The target is an ankyrin repeat domain-containing protein from Vibrio campbellii.

Target sequence: MESLELGADPNFISNDQYTFLNLLSDINGRYYGVDVESNNALRTKLAKNLIQHGADVNLTTEGKPPLYFALGSSNTELVKLLLAHTELDLNHQDREGNTAIMKFFKYHDKNTFEEQSQLLFQRRSDINWQQKNYQGNNLHDILNQIVTKYNQEEMKIWIEESLRVNTSS

Starting minibinder: MLSKEERILAIVLRLFVKDLKEAIKNAKEYAKKNKLSEKGRRKAWRKFRRKLKYRLFRKIRKKVEEVEAEEE

Modelled complex:
Amino acid sequence: MESLELGADPNFISNDQYTFLNLLSDINGRYYGVDVESNNALRTKLAKNLIQHGADVNLTTEGKPPLYFALGSSNTELVKLLLAHTELDLNHQDREGNTAIMKFFKYHDKNTFEEQSQLLFQRRSDINWQQKNYQGNNLHDILNQIVTKYNQEEMKIWIEESLRVNTSS
Amino acid sequence: MLSKEERILAIVLRLFVKDLKEAIKNAKEYAKKNKLSEKGRRKAWRKFRRKLKYRLFRKIRKKVEEVEAEEE
Repeated sequence: MESLELGADPNFISNDQYTFLNLLSDINGRYYGVDVESNNALRTKLAKNLIQHGADVNLTTEGKPPLYFALGSSNTELVKLLLAHTELDLNHQDREGNTAIMKFFKYHDKNTFEEQSQLLFQRRSDINWQQKNYQGNNLHDILNQIVTKYNQEEMKIWIEESLRVNTSS
Repeated sequence: MLSKEERILAIVLRLFVKDLKEAIKNAKEYAKKNKLSEKGRRKAWRKFRRKLKYRLFRKIRKKVEEVEAEEE
């Protein structure tokens, strides 16, 4: 049951085509010529309120949940908001078998990688390291493929975690 | 009783639902008029959705600014 007044469903989907939370999370604001910082603040404010009123953080648009759109964007506060919800499924696979985390590492933005990778690392115990995309690569494989692209402390932490999980299994 | 923030959310959520329904209808009419394949229909919908995203967020921002200005 929705918590808003009659006629407003935070989880409205017409044939699984688009959700309001995914619209708020899809932050290619530069593409549309808007003030990025101000728009990001509004998007996060509305997203927080929407989730407080029953929006499902896992609803997808064409197989992509809100985190998929938010990761790597300029709106790190929205990433933080989404990751604070323990019910967030970090392991949802898109139509190519990629998770939002796999996409983030493959297509990272240098400007956001440091902070957003640290936020993800706080949820590391929830990551399914064995899950493979449809090319046969799991997260270990993807990290190894990109290790030389990132000359940052964050990669060292992720490589160490990758080794720890592999040795413990 | 809805707070100011809840009223804003209800207004913008209803605007989203309305404009999404219209975009879906227009995409279906476009696909039918142009006799698009299933692949073509999905590609067309992604174009309509992208336009919806851009246009709708601007409407939402404007509506929020209007409601906040009325609190003065």

All structures and binding outcomes here are predicted, and none has been measured.

Trial 1 makes E5D+A10N in the binder's first helix, and computed binding stays about level. The shorter D5 retains the negative charge, the salt bridge to target K45 and the backbone hydrogen bond to target N49. N10 adds a hydrogen bond to the backbone of target G7, where alanine has no consistent partner, while binder L2 leaves target E5. The starting design remains the incumbent.

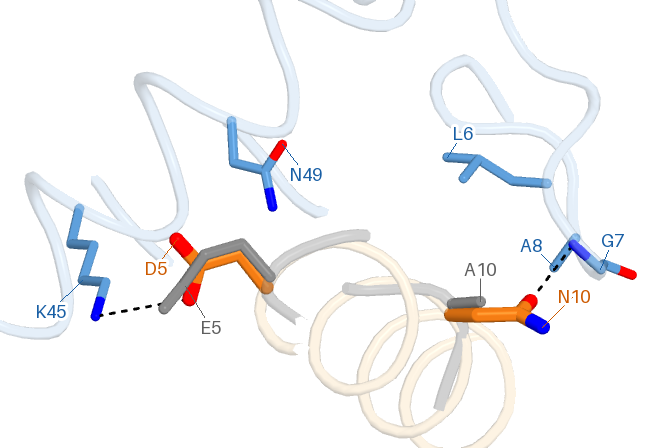
E5D+A10N beside target G7, K45 and N49, with old side chains in gray, new ones in orange and target residues in blue. The close-ups each come from a single predicted structure, whose polar contacts are dashed; the text follows the consensus of the predictions, so the two can differ.

Trial 2, F16H in the first helix, is predicted to weaken binding severely. In the incumbent, F16 nestles among target Y18, T19, F20 and L23, whereas the variant cannot be placed reliably on the target. Histidine is smaller and more polar, so it probably fills this largely hydrophobic patch poorly and costs more to remove from water. F16 stays.

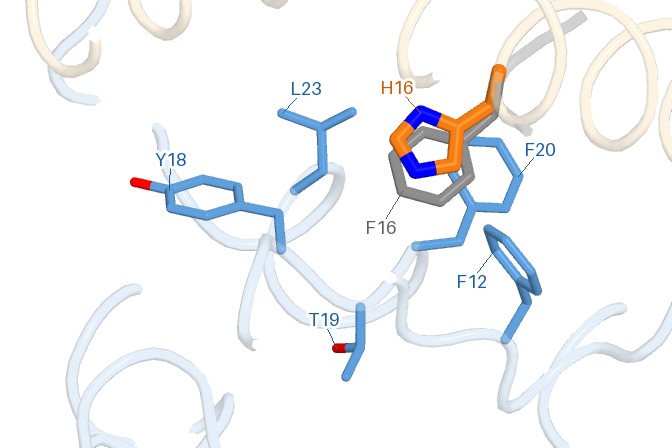
F16H with target Y18, T19, F20 and L23.

Trial 3 changes both helices with E5W+F57G, and predicted affinity falls. W5 trades the salt bridge for nonpolar contact with target L42, K45 and L46. On the second helix, F57 covers target N39, L42 and R43, while glycine only grazes R43. Lost packing and glycine's poor helix propensity are plausible causes, but the tryptophan could share the blame. Neither substitution is kept.

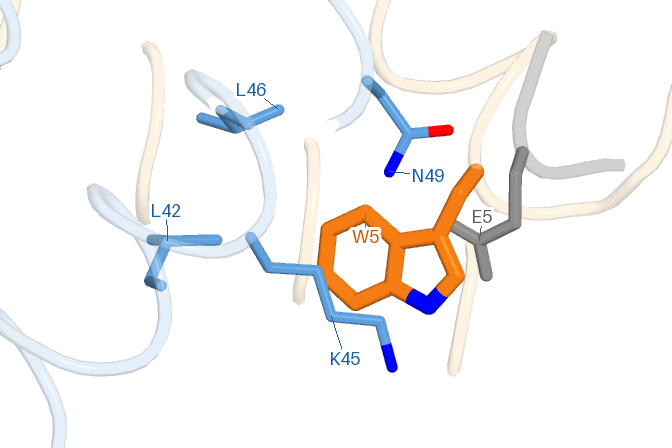
E5W with target L42, K45, L46 and N49.

Trial 4, I24Y, is computed to be neutral. Late in the first helix, isoleucine just brushes target S14 and Q17, while the longer tyrosine rests against target N15 and hydrogen bonds to it. Binder L20 gains target S14, but binder L52 loses target Y18. These changes may cancel, and the incumbent stands.

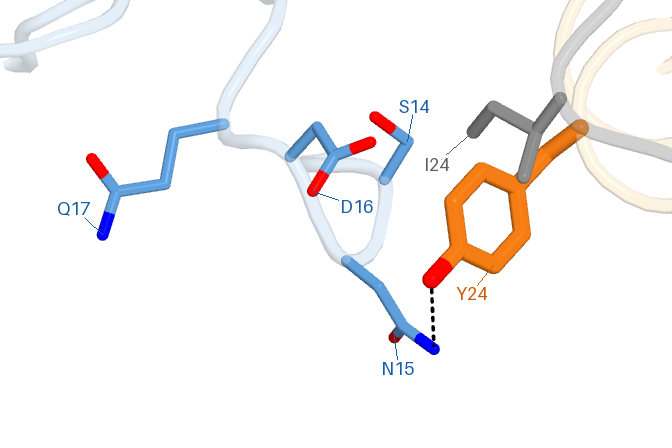
I24Y alongside target S14, N15, D16 and Q17.

Trial 5, L13T in the first helix, is predicted to strengthen binding. Leucine contacts target A8, P10, F20 and L50, of which threonine keeps A8 and F20. Elsewhere, binder V17 reaches target A8, binder I24 settles against target Q17, and binder W45 hydrogen bonds to that glutamine's backbone. Binder L2 and E6 lose their hold on target E5 and H53, respectively. A smaller side chain may let the helix seat better against the target's loops. This variant becomes the incumbent.

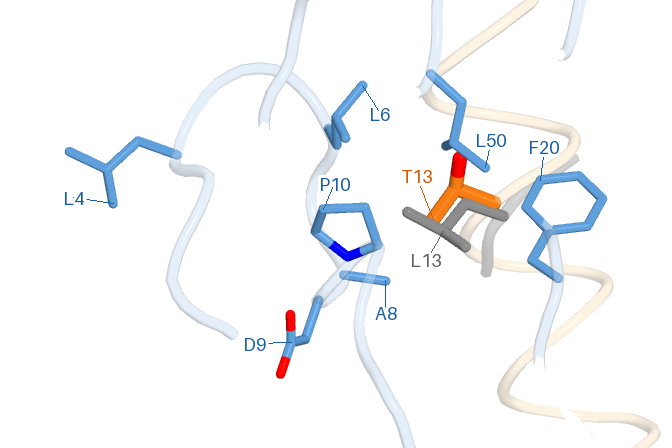
L13T among target A8, P10, F20 and L50.

Trial 6 reverses the neighboring charge with R14E, and predicted affinity hardly moves. Arginine lies against target G7, and glutamate only skims target A8. Neither forms a salt bridge, which may explain why the sign of the charge matters so little. R14 is retained.

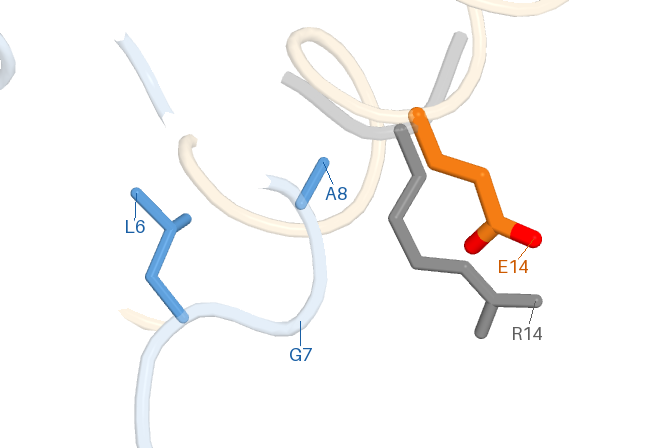
R14E near target L6, G7 and A8.

Trial 7 puts L9F+V12T into the first helix, and computed binding goes up. F9 keeps leucine's contacts with target L50 and H53, and exchanges target L6 and N49 for G7 and P10. T12 sits on target F20, as the similarly shaped valine does. Binder T13 now hydrogen bonds to the backbone of target A8, and binder E5 gains a backbone hydrogen bond to target N49, although binder R49 loses target T61.

The aromatic ring may fit better between the target's loop and helix, but the substitutions arrive together, so neither can take the credit alone. Both join L13T in the incumbent.

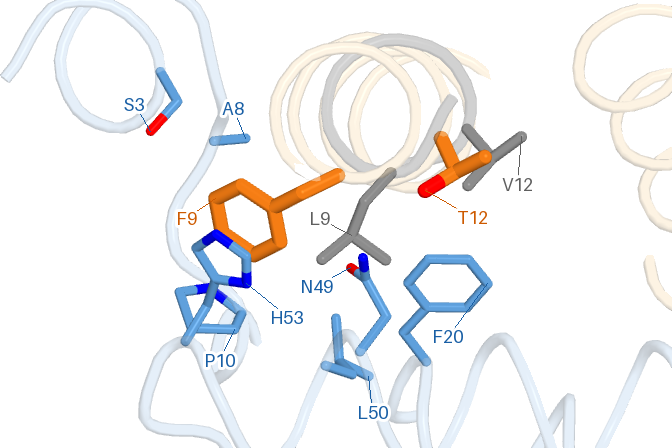
L9F+V12T with target P10, F20, N49, L50 and H53.

Trial 8, T13M+I24Y, is expected to hurt. Methionine reaches target P10, F20 and L50, much like the original leucine, but gives up the hydrogen bond to target A8. Position 24 moves from target Q17 to D16, and binder R14 and V17 lose target G7 and A8, respectively. The result fits a preference for a small hydroxyl-bearing residue at 13, though I24Y was neutral only in an earlier background and may contribute here. The pair is dropped.

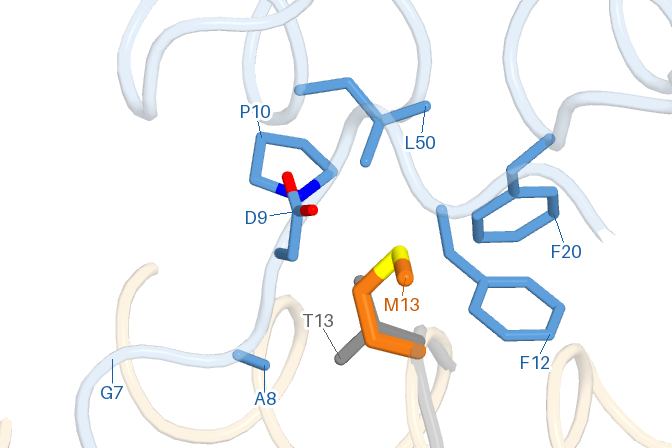
T13M with target A8, P10, F20 and L50.

Trial 9, K53A in the second helix, leaves computed binding essentially unchanged. Lysine lies along target D26 and I27 and forms a salt bridge with the aspartate, whereas alanine touches target L23, which binder L56 lets go. The bridge seems to bring little net benefit, as often happens when water competes for the charges. The incumbent keeps K53.

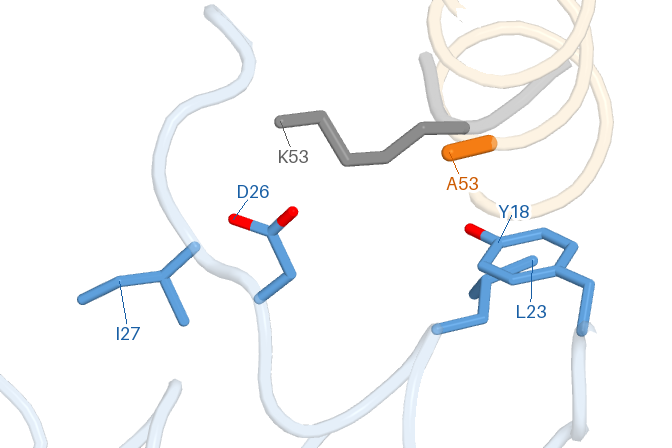
K53A beside target L23, D26 and I27.

Trial 10 combines W45L+F57R in the second helix, and predicted affinity falls sharply. The incumbent's W45 engages target Q17, and its F57 spreads over target I27, N39, L42 and R43. No dependable bound arrangement emerges for the variant, so its contacts are unknown. Removing both aromatic side chains and putting a positive charge near target R43 could each be costly, but the effects cannot be separated. Both substitutions are discarded.

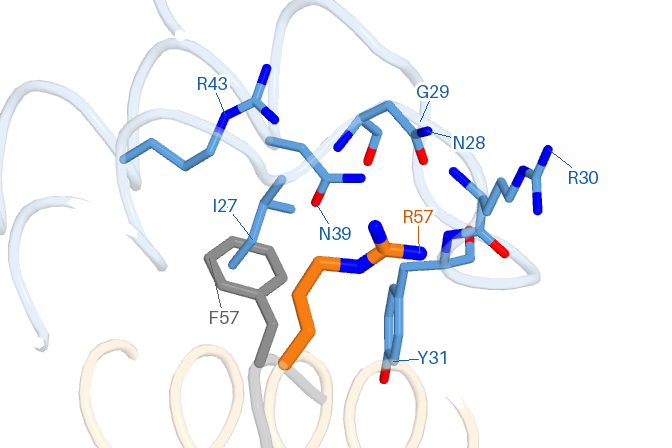
F57R overlaid on the incumbent's pose, with target I27, R30, N39 and R43.

Trial 11, V17I+I24Y in the first helix, is computed to be unfavorable. I17 keeps target F12 but loses target A8, and position 24 shifts from target Q17 to N15. Binder T13 loses its hydrogen bond to the target A8 backbone, and binder W45 its bond to the target Q17 backbone. New contacts, such as binder F9 with target A8, apparently do not compensate. Either substitution could be disturbing how the helix sits, and neither is carried forward.

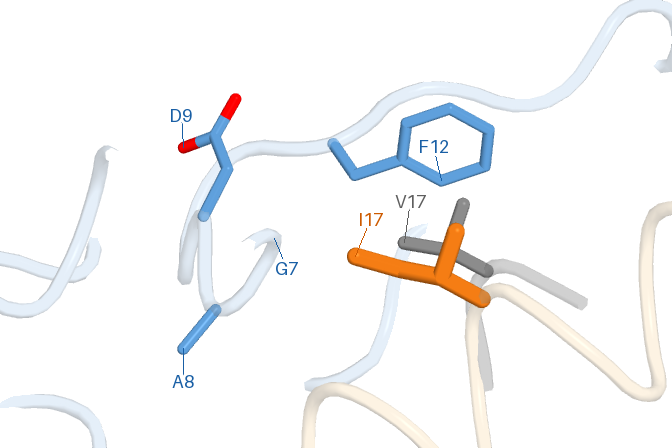
V17I with target G7, A8, D9 and F12.

Trial 12 is F57L, with no appreciable change in predicted affinity. Leucine gives up the ring's contacts with target I27, N39, L42 and R43 and turns to target L23. Binder I60 gains target L46, while binder F16 loses target Y18 and binder L56 loses target L23. The second helix seems able to repack around another hydrophobic residue, so a ring looks optional here. The incumbent is unchanged.

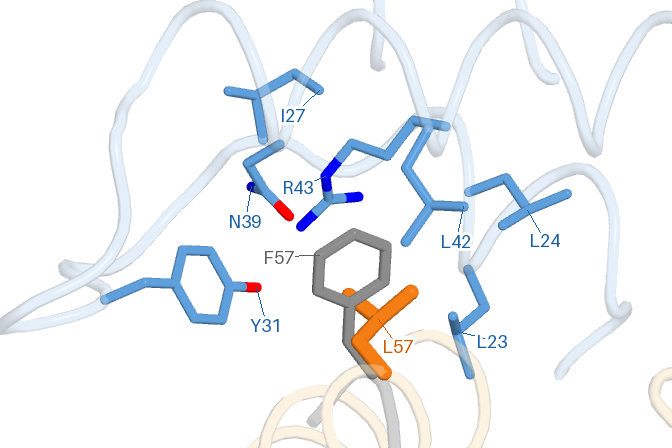
F57L among target L23, I27, N39, L42 and R43.

Trial 13, R58E in the second helix, is expected neither to help nor to hurt. Neither side chain has a lasting partner on the target. Binder W45 moves from target Q17 to D16, and binder I24 also leaves Q17, which suggests that those particular contacts are dispensable. R58 stays.

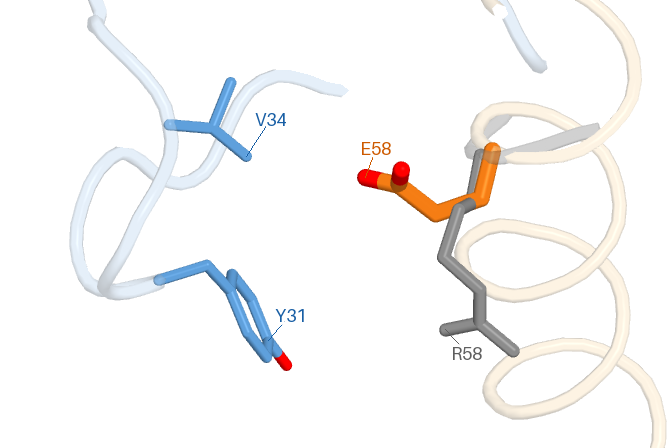
R58E with target Y31 and V34.

Trial 14 introduces E6K early in the first helix, and computed binding holds steady. Glutamate and lysine both make only glancing contact with target H53, so there is probably little for a charge reversal to disturb. The substitution is not adopted.

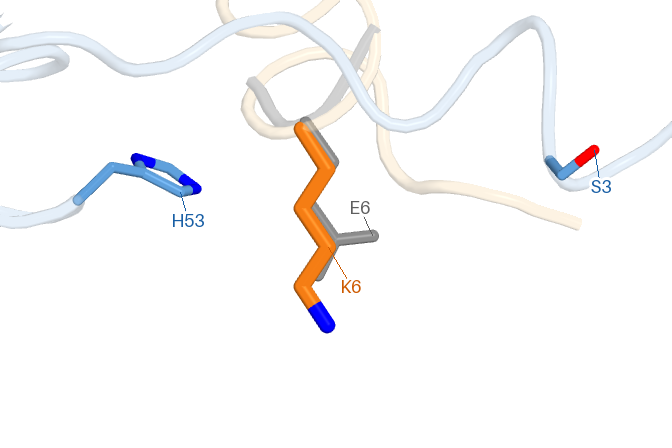
E6K near target S3 and H53.

Trial 15 makes the adjacent reversal, E5R, and predicted affinity is about the same. Both residues make the backbone hydrogen bond to target N49, which needs no particular side chain. The starting design's salt bridge from this position to target K45 is already absent in the incumbent, which keeps E5.

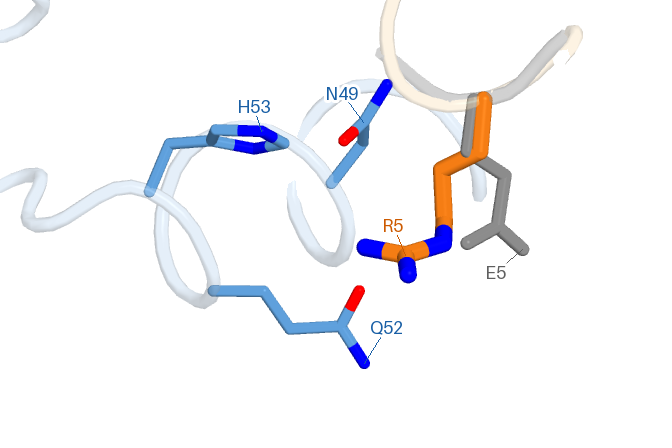
E5R beside target N49, Q52 and H53.

Trial 16, V17W, is computed to make little difference. Tryptophan keeps valine's contact with target F12 and loses target A8, while binder R46 and R49 gain packing against target E62 and T61, respectively. Since this much larger residue is tolerated, neither bulk at 17 nor its lost A8 contact readily explains trial 11. V17 is retained.

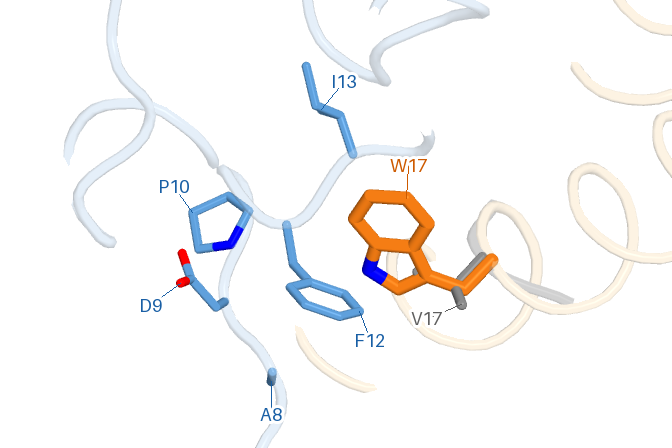
V17W with target A8, P10 and F12.

The best design overall is the incumbent from trial 7, carrying L9F+V12T+L13T. It is predicted to bind better than the start, and its interface is modelled with confidence.

Final sequence: MLSKEERIFAITTRLFVKDLKEAIKNAKEYAKKNKLSEKGRRKAWRKFRRKLKYRLFRKIRKKVEEVEAEEE

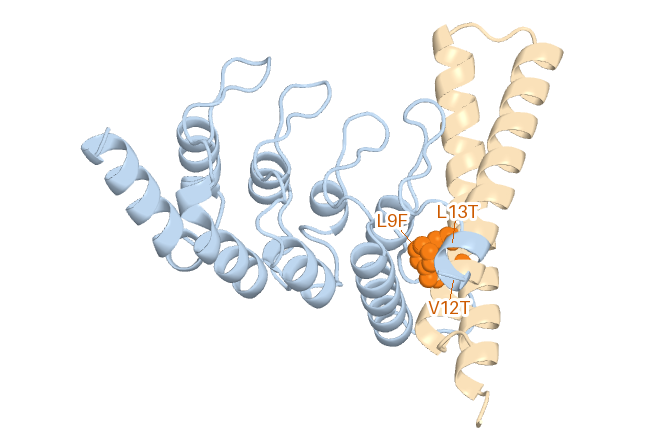
The whole final complex, with the target in pale blue, the binder in pale orange and the L9F+V12T+L13T side chains as orange spheres.

The predictions favor a binder whose first helix covers target Y18, T19, F20 and L23 with a hydrophobic ring at position 16, where phenylalanine does far better than histidine. At binder 13 they favor the small threonine, which improves on leucine by itself and, in the final design, hydrogen bonds to the backbone of target A8. Binder F9 and T12 are favored as a pair, with the ring against target G7, P10, L50 and H53 and the threonine on target F20.

On the second helix, the predictions support a substantial hydrophobic side chain at binder 57, either phenylalanine or leucine. Glycine and arginine there are best avoided, as are their companions E5W and W45L, with the caveat that each was tested only in a pair. The same caution applies to T13M+I24Y and V17I+I24Y, both of which lose the hydrogen bond to target A8.

Charge reversals at binder 5, 6, 14 and 58 and removal of the K53 salt bridge change computed binding little, and an extra hydrogen bond from position 10 or 24 brings no evident gain. The models chiefly reward keeping the hydrophobic center intact and fitting the first helix closely against the target's G7 to F12 loop.